Mutating an antibody Fv against an EthD domain-containing protein

An arginine stands out among the largely nonpolar side chains at this site on the target, an EthD domain-containing protein. It sits on a helix, offering a charged tip for hydrogen bonds and a long stem for packing. All structures here were predicted, and every effect on binding was computed from those models rather than measured.

Target sequence: MVKFTILLRKRADLSHDEFVTYHKTKHAPLFISLPEVQQHVRRYVQCHSLPIALPGMPPQAYDGITELWFDNEAAMGQVFMSERYLALVRPDEAKFLDMGGCGFLVCSENPVL

Starting Fv: VH: QVQLQESGPGLVKPSETLSLTCTVSGFSSLMYNYHWVRQAPGKGLEWLGVILFGMLAKYNTPFTSRLTISVDTSKNQFSLKLSSVTAADTAVYYCARTFTVEIDHWGQGTLVTVSS VL: EIVLTQSPDFQSVTPKEKVTITCRASQSVDTSLHWYQQKPDQSPKLLIKHATTLQSGIPSRFSGSGSGTDFTLTINSLEAEDAATYYCQQSKDWPRTFGQGTKLEIK

The two are predicted to dock like this:
């Protein structure tokens, strides 16, 4: 099991609410409509920042997180190297994300609780 | 404007490793995918491979055992290493960029000659 | 792997002529077919993307048509600067492949 995590920065010209709405109602349905995603993504979770500021904490660096679970690296490649992902999903990512401001991590999980 | 520029030795001896670097203005490994394409003298274009999102490499079938494509984000560069070269590897080597699937920008190209 | 076969390999052309170049795929690539122009001693340049969409900055005398396995690049009034080699390229599958090229020369 591998987890693909994307740290998201929204486009500067979108409000937080516009970003969240697009991510939930436009991007997610597009992504899950792909046969490769249906076959290989085991879990898909979107996280969106809350307007929470704690004394002494820096401003939140990101607007959200996307988390995707795959059985293995090969399954992850089946999605991200697919023509449907590259031709259909990539242009949609650019509509709401500052692509250069995003980060990612491919990781394993160690459940502690 | 986006520019891609190949660099590396123009002459490589047979059986050695061909090593090229592409320096990219306006680089982003998350936004763009980076390819290597070559053209033997008087011949057509041959796709060699890609690095997707700075991490997922895919190589053309004849090259899977000899070709490595890697990224150095701190230098705005991606690189090609082709091991065990022969005269058949003599070509102009281009670096190239895609946002989705079509190559929208090409480097200037660098001739690499494999000769004793 | 998907083989792209262009026709003709070479054509000697007259300015202002209508020129057509074909690209046939060994299996369907839907509309995932792109055209590039390469002038002598230059890098290739994208002309047409997704079979029919003209790339920004490319003259309107260039057009593309087709889907599936049969594709055509058309130059509706050839200019002397259009003397070049033209390549089709598919992005439907890995590995990416190019056609063998079509060279246009001015008579």
């Amino acid at each position: 099991m591998v987890k693909f995590t994307i740290l998201l920065r929204k486009r500067a010209d979108l409000s937080h609410d516009e970003f969240v709405t697009y991510h939930k109602t436009k991007h997610a349905p597009l992504f899950i409509s792909l046969p490769e995603v249906q076959q290989h993504v085991r879990r898909y979770v979107q996280c969106h920042s809350l307007p929470i500021a704690l004394p002494g904490m820096p401003p939140q660096a990101y607007d959200g997180i996307t988390e995707l679970w795959f059985d293995n690296e090969a399954a992850m490649g089946q999605v991200f190297m697919s023509e449907r992902y590259l031709a259909l999903v990539r242009p949609d990512e650019a509509k709401f994300l500052d692509m250069g401001g995003c980060g990612f991590l491919v990781c394993s999980e160690n459940p502690v609780l | 404007q986006v520019q891609l520029q190949e660099s590396g030795p123009g002459l490589v001896k047979p059986s050695e490793t061909l090593s090229l670097t592409c320096t990219v203005s306006g680089f982003s490994s998350l936004m763009y995918n980076y390819h290597w394409v070559r053209q033997a003298p008087g011949k057509g274009l041959e796709w060699l491979g890609v690095i997707l999102f700075g991490m997922l490499a895919k190589y053309n079938t004849p090259f899977t055992s000899r070709l490595t494509i890697s990224v150095d984000t701190s230098k705005n560069q991606f690189s090609l290493k082709l091991s065990s070269v022969t005269a058949a590897d003599t070509a102009v080597y281009y670096c190239a960029r895609t946002f989705t699937v079509e190559i929208d920008h090409w480097g200037q190209g660098t001739l690499v000659t494999v000769s004793s | 792997e998907i083989v792209l076969t262009q026709s003709p390999d070479f054509q000697s052309v007259t300015p202002k002529e209508k020129v057509t170049i074909t690209c046939r795929a060994s299996q369907s690539v839907d509309t995932s077919l792109h055209w590039y122009q390469q002038k002598p001693d230059q890098s290739p340049k994208l002309l047409i993307k997704h079979a029919t969409t003209l790339q920004s900055g490319i003259p309107s005398r260039f057009s593309g048509s087709g889907s599936g396995t049969d594709f055509t690049l058309t130059i509706n009034s050839l200019e002397a600067e259009d003397a070049a080699t033209y390549y089709c390229q598919q992005s439907k599958d890995w590995p990416r492949t190019f056609g063998q090229g079509t060279k246009l020369e001015i008579k």

The prefixes H: and L: mark the antibody's heavy and light chains, and residues without a prefix belong to the target. Numbering is sequential along each chain.

In the starting model, the arginine, R90, was hydrogen-bonded to the backbone of CDR-H1. CDR-H2 covered the helical residues F80, M81 and Y85 and the strand residues F4, F104 and V106. CDR-H3 lay against L86, P91 and A94, while the light chain reached E83 and the backbone of M81. Each variant was made from, and compared with, the parent sequence, meaning the best design up to that point.

1. H:Y32E, in CDR-H1, left predicted binding essentially unchanged. The tyrosine had only grazed R90, and the glutamate did the same, forming no salt bridge despite its complementary charge. Nearby, R90 exchanged a backbone hydrogen bond with H:L30 for one with H:F99. The gains and losses may have balanced, and the mutation was not kept.

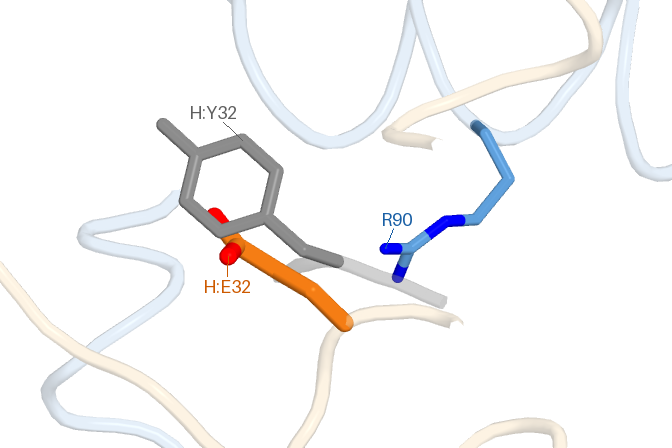
H:Y32E beside target R90, with the old side chain in gray, the new one in orange and the target in blue. These views use one predicted model apiece and draw its polar contacts as dashes; the discussion ignores those that don't recur across predictions.

2. H:V101W, in CDR-H3, was predicted to weaken binding greatly. The valine had rested against L86, a natural pairing of aliphatic side chains. With tryptophan, the complex could not be modelled reliably, so there were no new contacts to interpret. The indole may simply have been too large for the space against the helix.

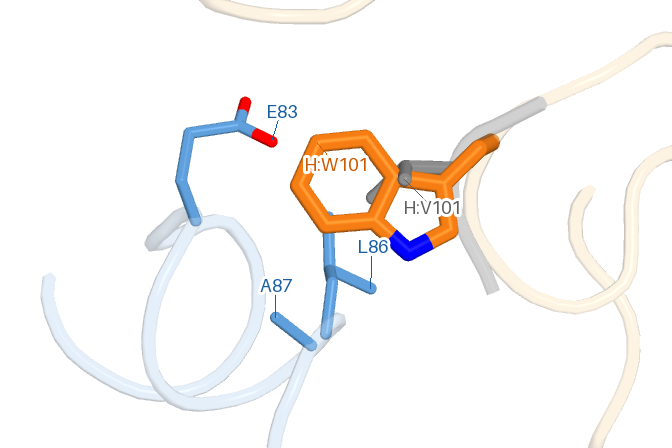
H:V101W with target residues E83, L86 and A87.

3. The CDR-L3 variant L:S91R ranked lower than the parent sequence. Serine had been at the fringe of E83, and arginine remained there without pairing with the carboxylate. In the heavy chain, H:L30 lost its hydrogen bond to R90, while H:M31 and H:F53 gained contact with F104. The longer side chain may have disturbed the fit, but its own contacts did not explain the result.

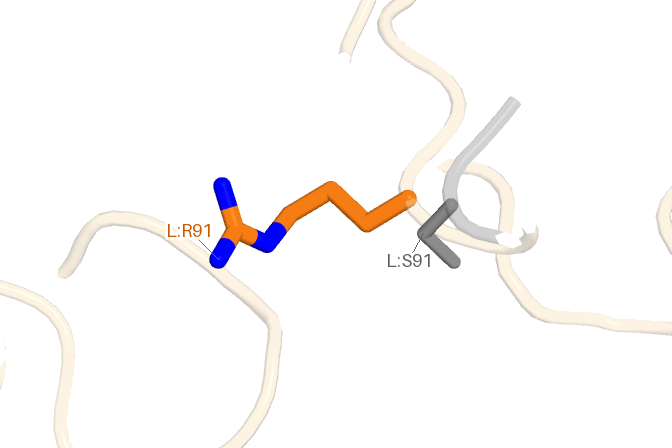
Close-up of the L:S91R mutation.

4. H:L52W, in CDR-H2, was computed to be unfavorable. Leucine had contacted M81, whereas tryptophan spread across F80, M81 and Y85. Its neighbor H:F53, however, lost Y85 and R90 and met F4 instead. The larger ring plausibly competed for surface that was already covered, a reminder that extra contacts at one position need not improve the whole interface.

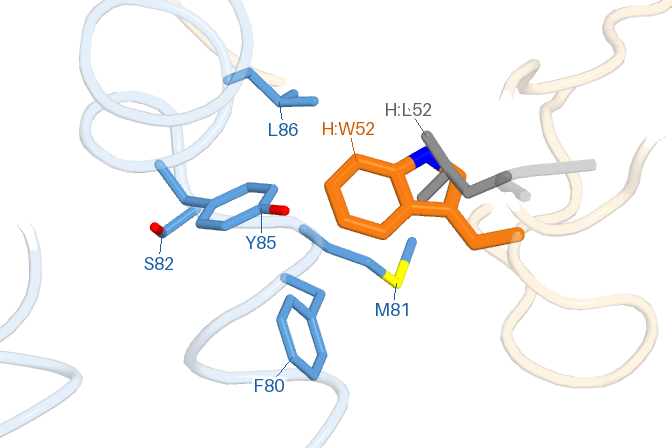
H:L52W with target residues F80, M81, Y85 and L86.

5. H:M55A, also in CDR-H2, was predicted to be tolerated, with no clear gain or loss. Methionine had stretched over F4, F104 and V106, and alanine made no consistent contact. H:F53 picked up F4 and H:S29 picked up F104, which suggested that other residues could cover for the missing side chain. The parent sequence stayed as it was.

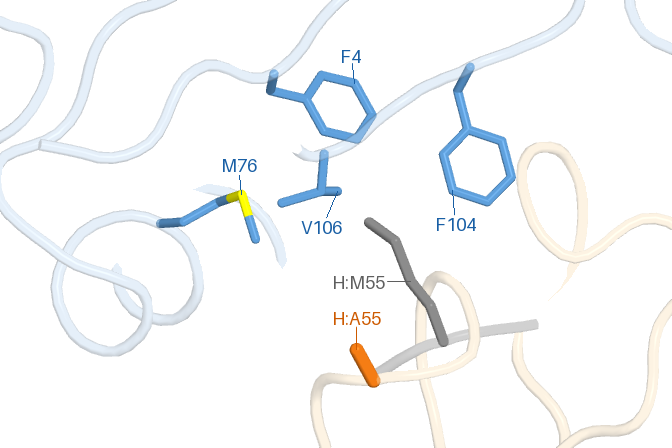
H:M55A with target residues F4, M76, F104 and V106.

6. With H:L56H, at the next CDR-H2 position, predicted binding was reduced. Leucine had lain against M81, while histidine made only glancing contact with M81 and E73. H:M55 also lost F104. A polar imidazole was probably a poorer partner than leucine for the nonpolar side chain of M81.

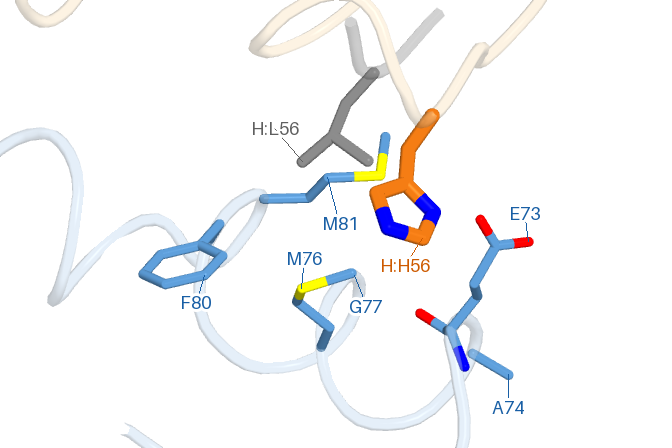
H:L56H with target residues including E73, M76, F80 and M81.

7. H:L56Y was predicted to weaken binding. Tyrosine preserved the leucine's contact with M81, added M76 and G77, and formed a hydrogen bond to the G77 backbone. Next door, H:M55 came away from F4 and V106. The ring may have gained its hold on the helix at the expense of the loop's fit against the strands.

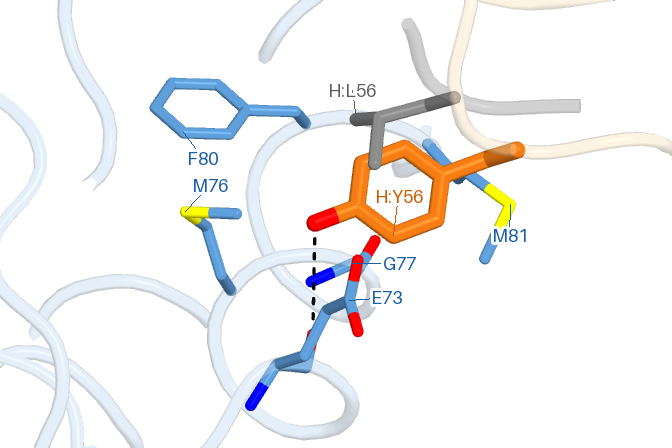
H:L56Y with target residues M76, G77, F80 and M81.

8. L:K92Y, in CDR-L3, was computed to be unfavorable. Both side chains made only marginal contact with E83, and nothing else shifted, so the contacts offered little explanation. One possibility was the loss of a positive charge near that glutamate, since opposite charges attract even without touching.

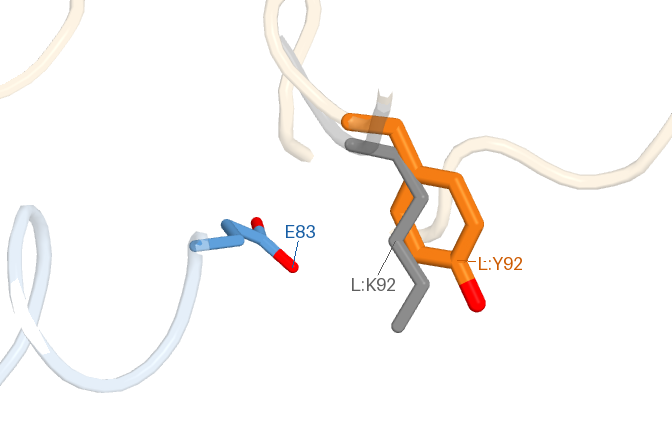
L:K92Y beside target E83.

9. Predicted binding was reduced by H:F99E, in CDR-H3. The phenyl ring had covered P91 and A94, whereas glutamate left both and merely brushed R90. H:F53 also lost Y85 and R90. Proline and alanine side chains offer a carboxylate no hydrogen bonds, so the variant appeared to give up nonpolar packing without earning a salt bridge.

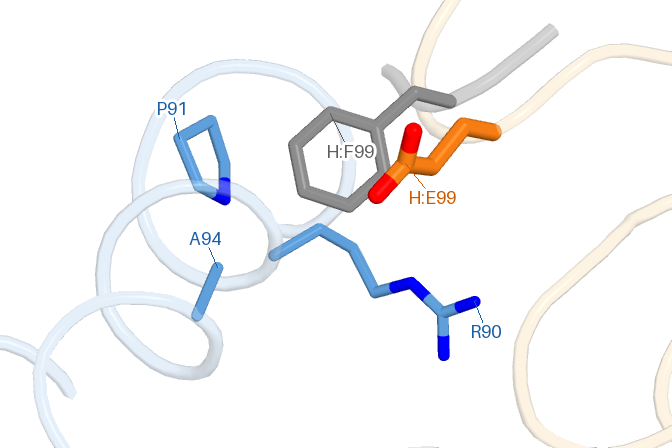
H:F99E with target residues R90, P91 and A94.

10. H:Y32R, in CDR-H1, was predicted to be severely damaging. Tyrosine had sat at the edge of R90, and the arginine variant gave no trustworthy model of the complex. Repulsion between the arginines was a reasonable guess, consistent with the tolerance of glutamate here, but there was no dependable structure to check it against.

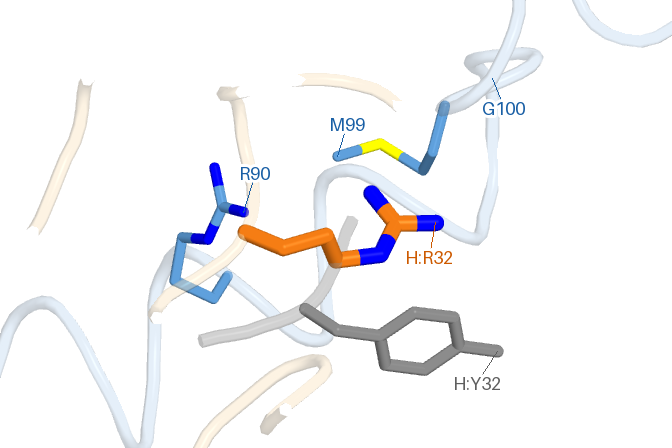
H:Y32R with target residues R90, M99 and G100.

11. With H:M55I, in CDR-H2, predicted binding was improved. Isoleucine retained only V106 from the methionine's contacts, while H:F53 took up F4 and H:M31 took up F104. H:S29 gained a hydrogen bond to the M99 backbone, H:L30 lost its bond to R90, and H:L56 moved from M81 to M76 and F80. The compact, branched side chain may have let its neighbors settle against the strands while still holding V106, which alanine had not done. This variant became the parent sequence.

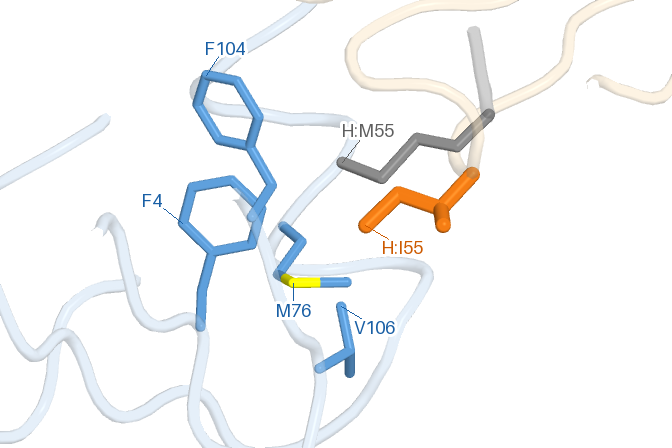
H:M55I with target residues F4, M76, F104 and V106.

12. H:L56F ranked far lower than the new parent sequence. Leucine had contacted M76 and F80; phenylalanine kept M76 but exchanged F80 for G77 and M81. The contacts that H:S29, H:M31 and H:F53 had gained with H:M55I disappeared. As with tyrosine, a ring here seemed to compromise the fit elsewhere.

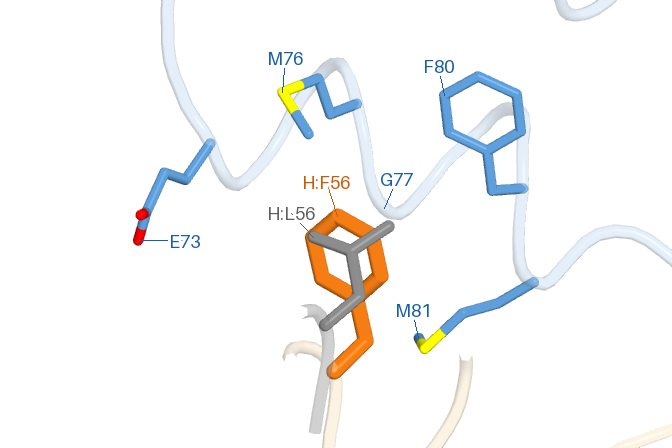
H:L56F with target residues M76, G77, F80 and M81.

13. H:F53N, in CDR-H2, was computed to be highly unfavorable. Phenylalanine had nestled among F4, F80, Y85 and F104, linking the strand and helix surfaces. Asparagine replaced all of this with a hydrogen bond to R90, and H:I55 lost V106. A small amide was probably unable to make up for the burial of a ring in an aromatic cluster.

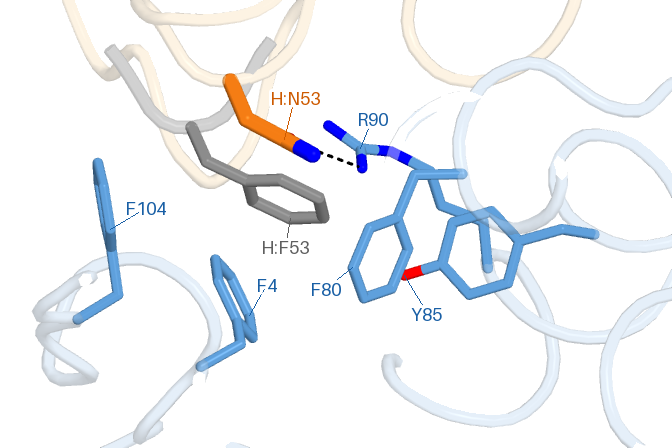
H:F53N with target residues F4, F80, Y85, R90 and F104.

14. H:L56I sharply reduced predicted binding. Isoleucine met M81 in place of M76 and F80, and again H:S29 lost its bond to M99, H:M31 lost F104 and H:F53 lost F4. Leucine and isoleucine are equal in size, but isoleucine branches closer to the backbone. Together with the histidine, tyrosine and phenylalanine variants, this suggested that the position depended on leucine's shape as well as its nonpolar character.

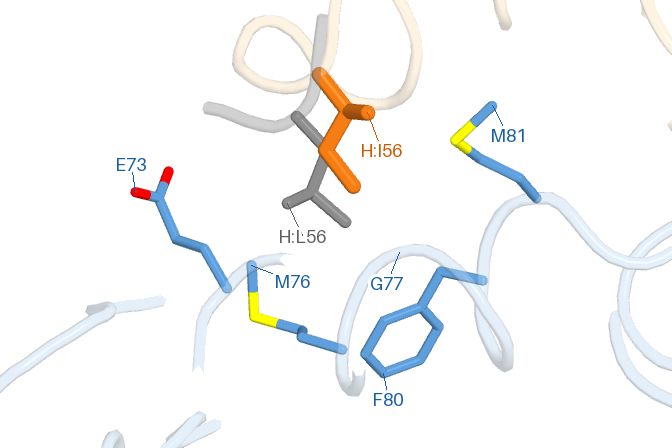
H:L56I with target residues E73, M76, F80 and M81.

15. H:K58N, in CDR-H2, was predicted to strengthen binding. Both lysine and asparagine lay against M81, and the only added contact was between H:M31 and C102. A shorter, neutral side chain may have been easier to accommodate beside methionine, although the contacts changed too little to establish a cause. The mutation joined H:M55I in the parent sequence.

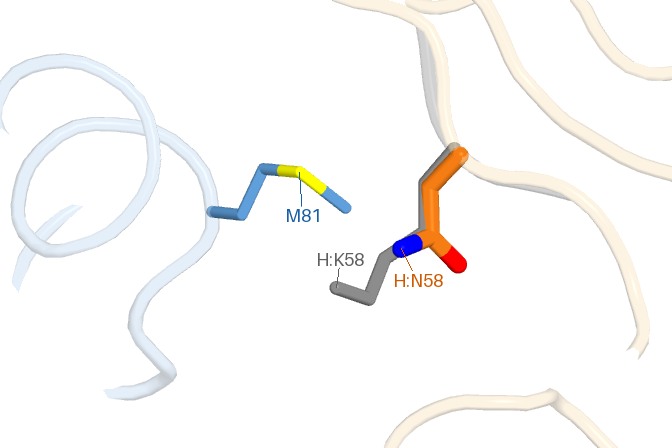
H:K58N beside target M81.

16. The CDR-H3 variant H:F99L ranked lower. In this parent sequence, phenylalanine contacted R90, P91 and M99, and its backbone was hydrogen-bonded to R90. Leucine maintained the interactions with R90 but lost P91 and M99, and H:T100 slipped from L86. Since glutamate had also lost P91, the broad face of the ring seemed to be what spanned this surface.

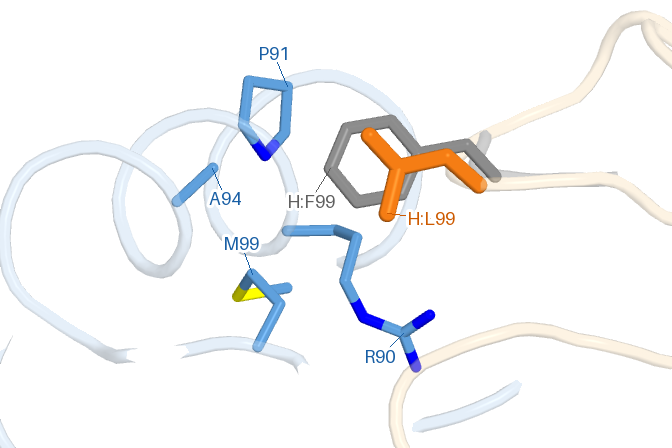
H:F99L with target residues R90, P91, A94 and M99.

17. H:S28F, in CDR-H1, was predicted to be advantageous. Like the serine before it, phenylalanine only skimmed G100 in a target loop. The one new contact arose elsewhere, between H:L56 and E73, so the modelled interface gave no clear reason for the gain. The mutation was carried forward.

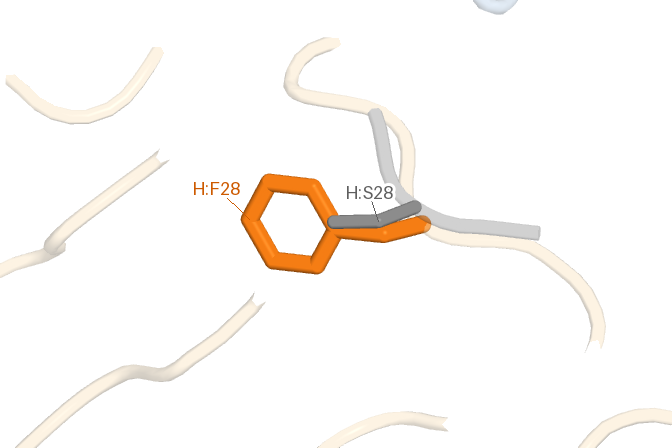
Close-up of the H:S28F mutation.

The best design overall combined H:S28F, H:M55I and H:K58N. It ranked far higher than the starting Fv, and its interface was predicted with confidence.

Final Fv: VH: QVQLQESGPGLVKPSETLSLTCTVSGFFSLMYNYHWVRQAPGKGLEWLGVILFGILANYNTPFTSRLTISVDTSKNQFSLKLSSVTAADTAVYYCARTFTVEIDHWGQGTLVTVSS VL: EIVLTQSPDFQSVTPKEKVTITCRASQSVDTSLHWYQQKPDQSPKLLIKHATTLQSGIPSRFSGSGSGTDFTLTINSLEAEDAATYYCQQSKDWPRTFGQGTKLEIK

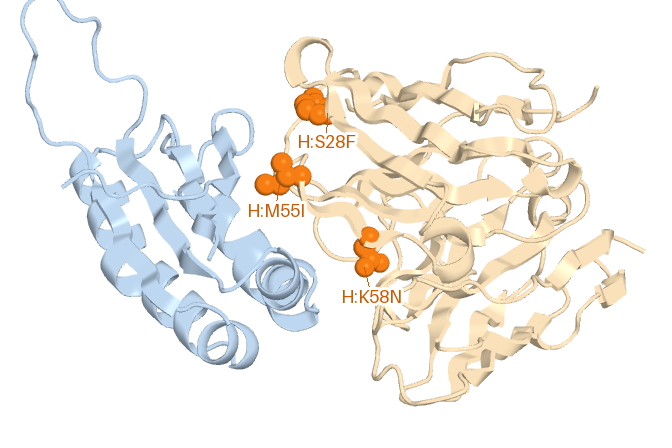
The final complex, with the target in pale blue, the binder in pale orange and the side chains introduced by H:S28F, H:M55I and H:K58N as orange spheres.

Against this target, the predictions favored a closely fitted, nonpolar CDR-H2. Its core was the aromatic H:F53 among F4, F80, Y85 and F104, supported by H:L52 against F80 and M81 and by H:L56 against E73, M76 and F80. Leucine ranked above every replacement tried for H:L56. A compact branched side chain, H:I55, suited V106, and the neutral H:N58 was preferred to lysine beside M81.

Around R90, the final model used hydrogen bonds from H:N33 and the backbones of H:M31 and H:F99. The predictions favored a ring at H:F99 to cover P91 and M99, and the small H:V101 against L86. CDR-H1 held the target loop through H:F27, H:M31 and the hydrogen bond from H:S29, while H:F28 was preferred for reasons that remained unclear. At the polar edge, E83 formed a hydrogen bond with L:S32 and a salt bridge with L:K92, despite the like charge of L:D30 nearby, and L:W94 bonded to the M81 backbone.

The predictions argued against bulky rings in place of H:L52, H:L56 or H:V101, polar replacements for H:F53 or H:F99, arginine in place of H:Y32 or L:S91, and tyrosine in place of L:K92. They favored side chains that fitted alongside their neighbors over those that added contacts of their own while displacing others.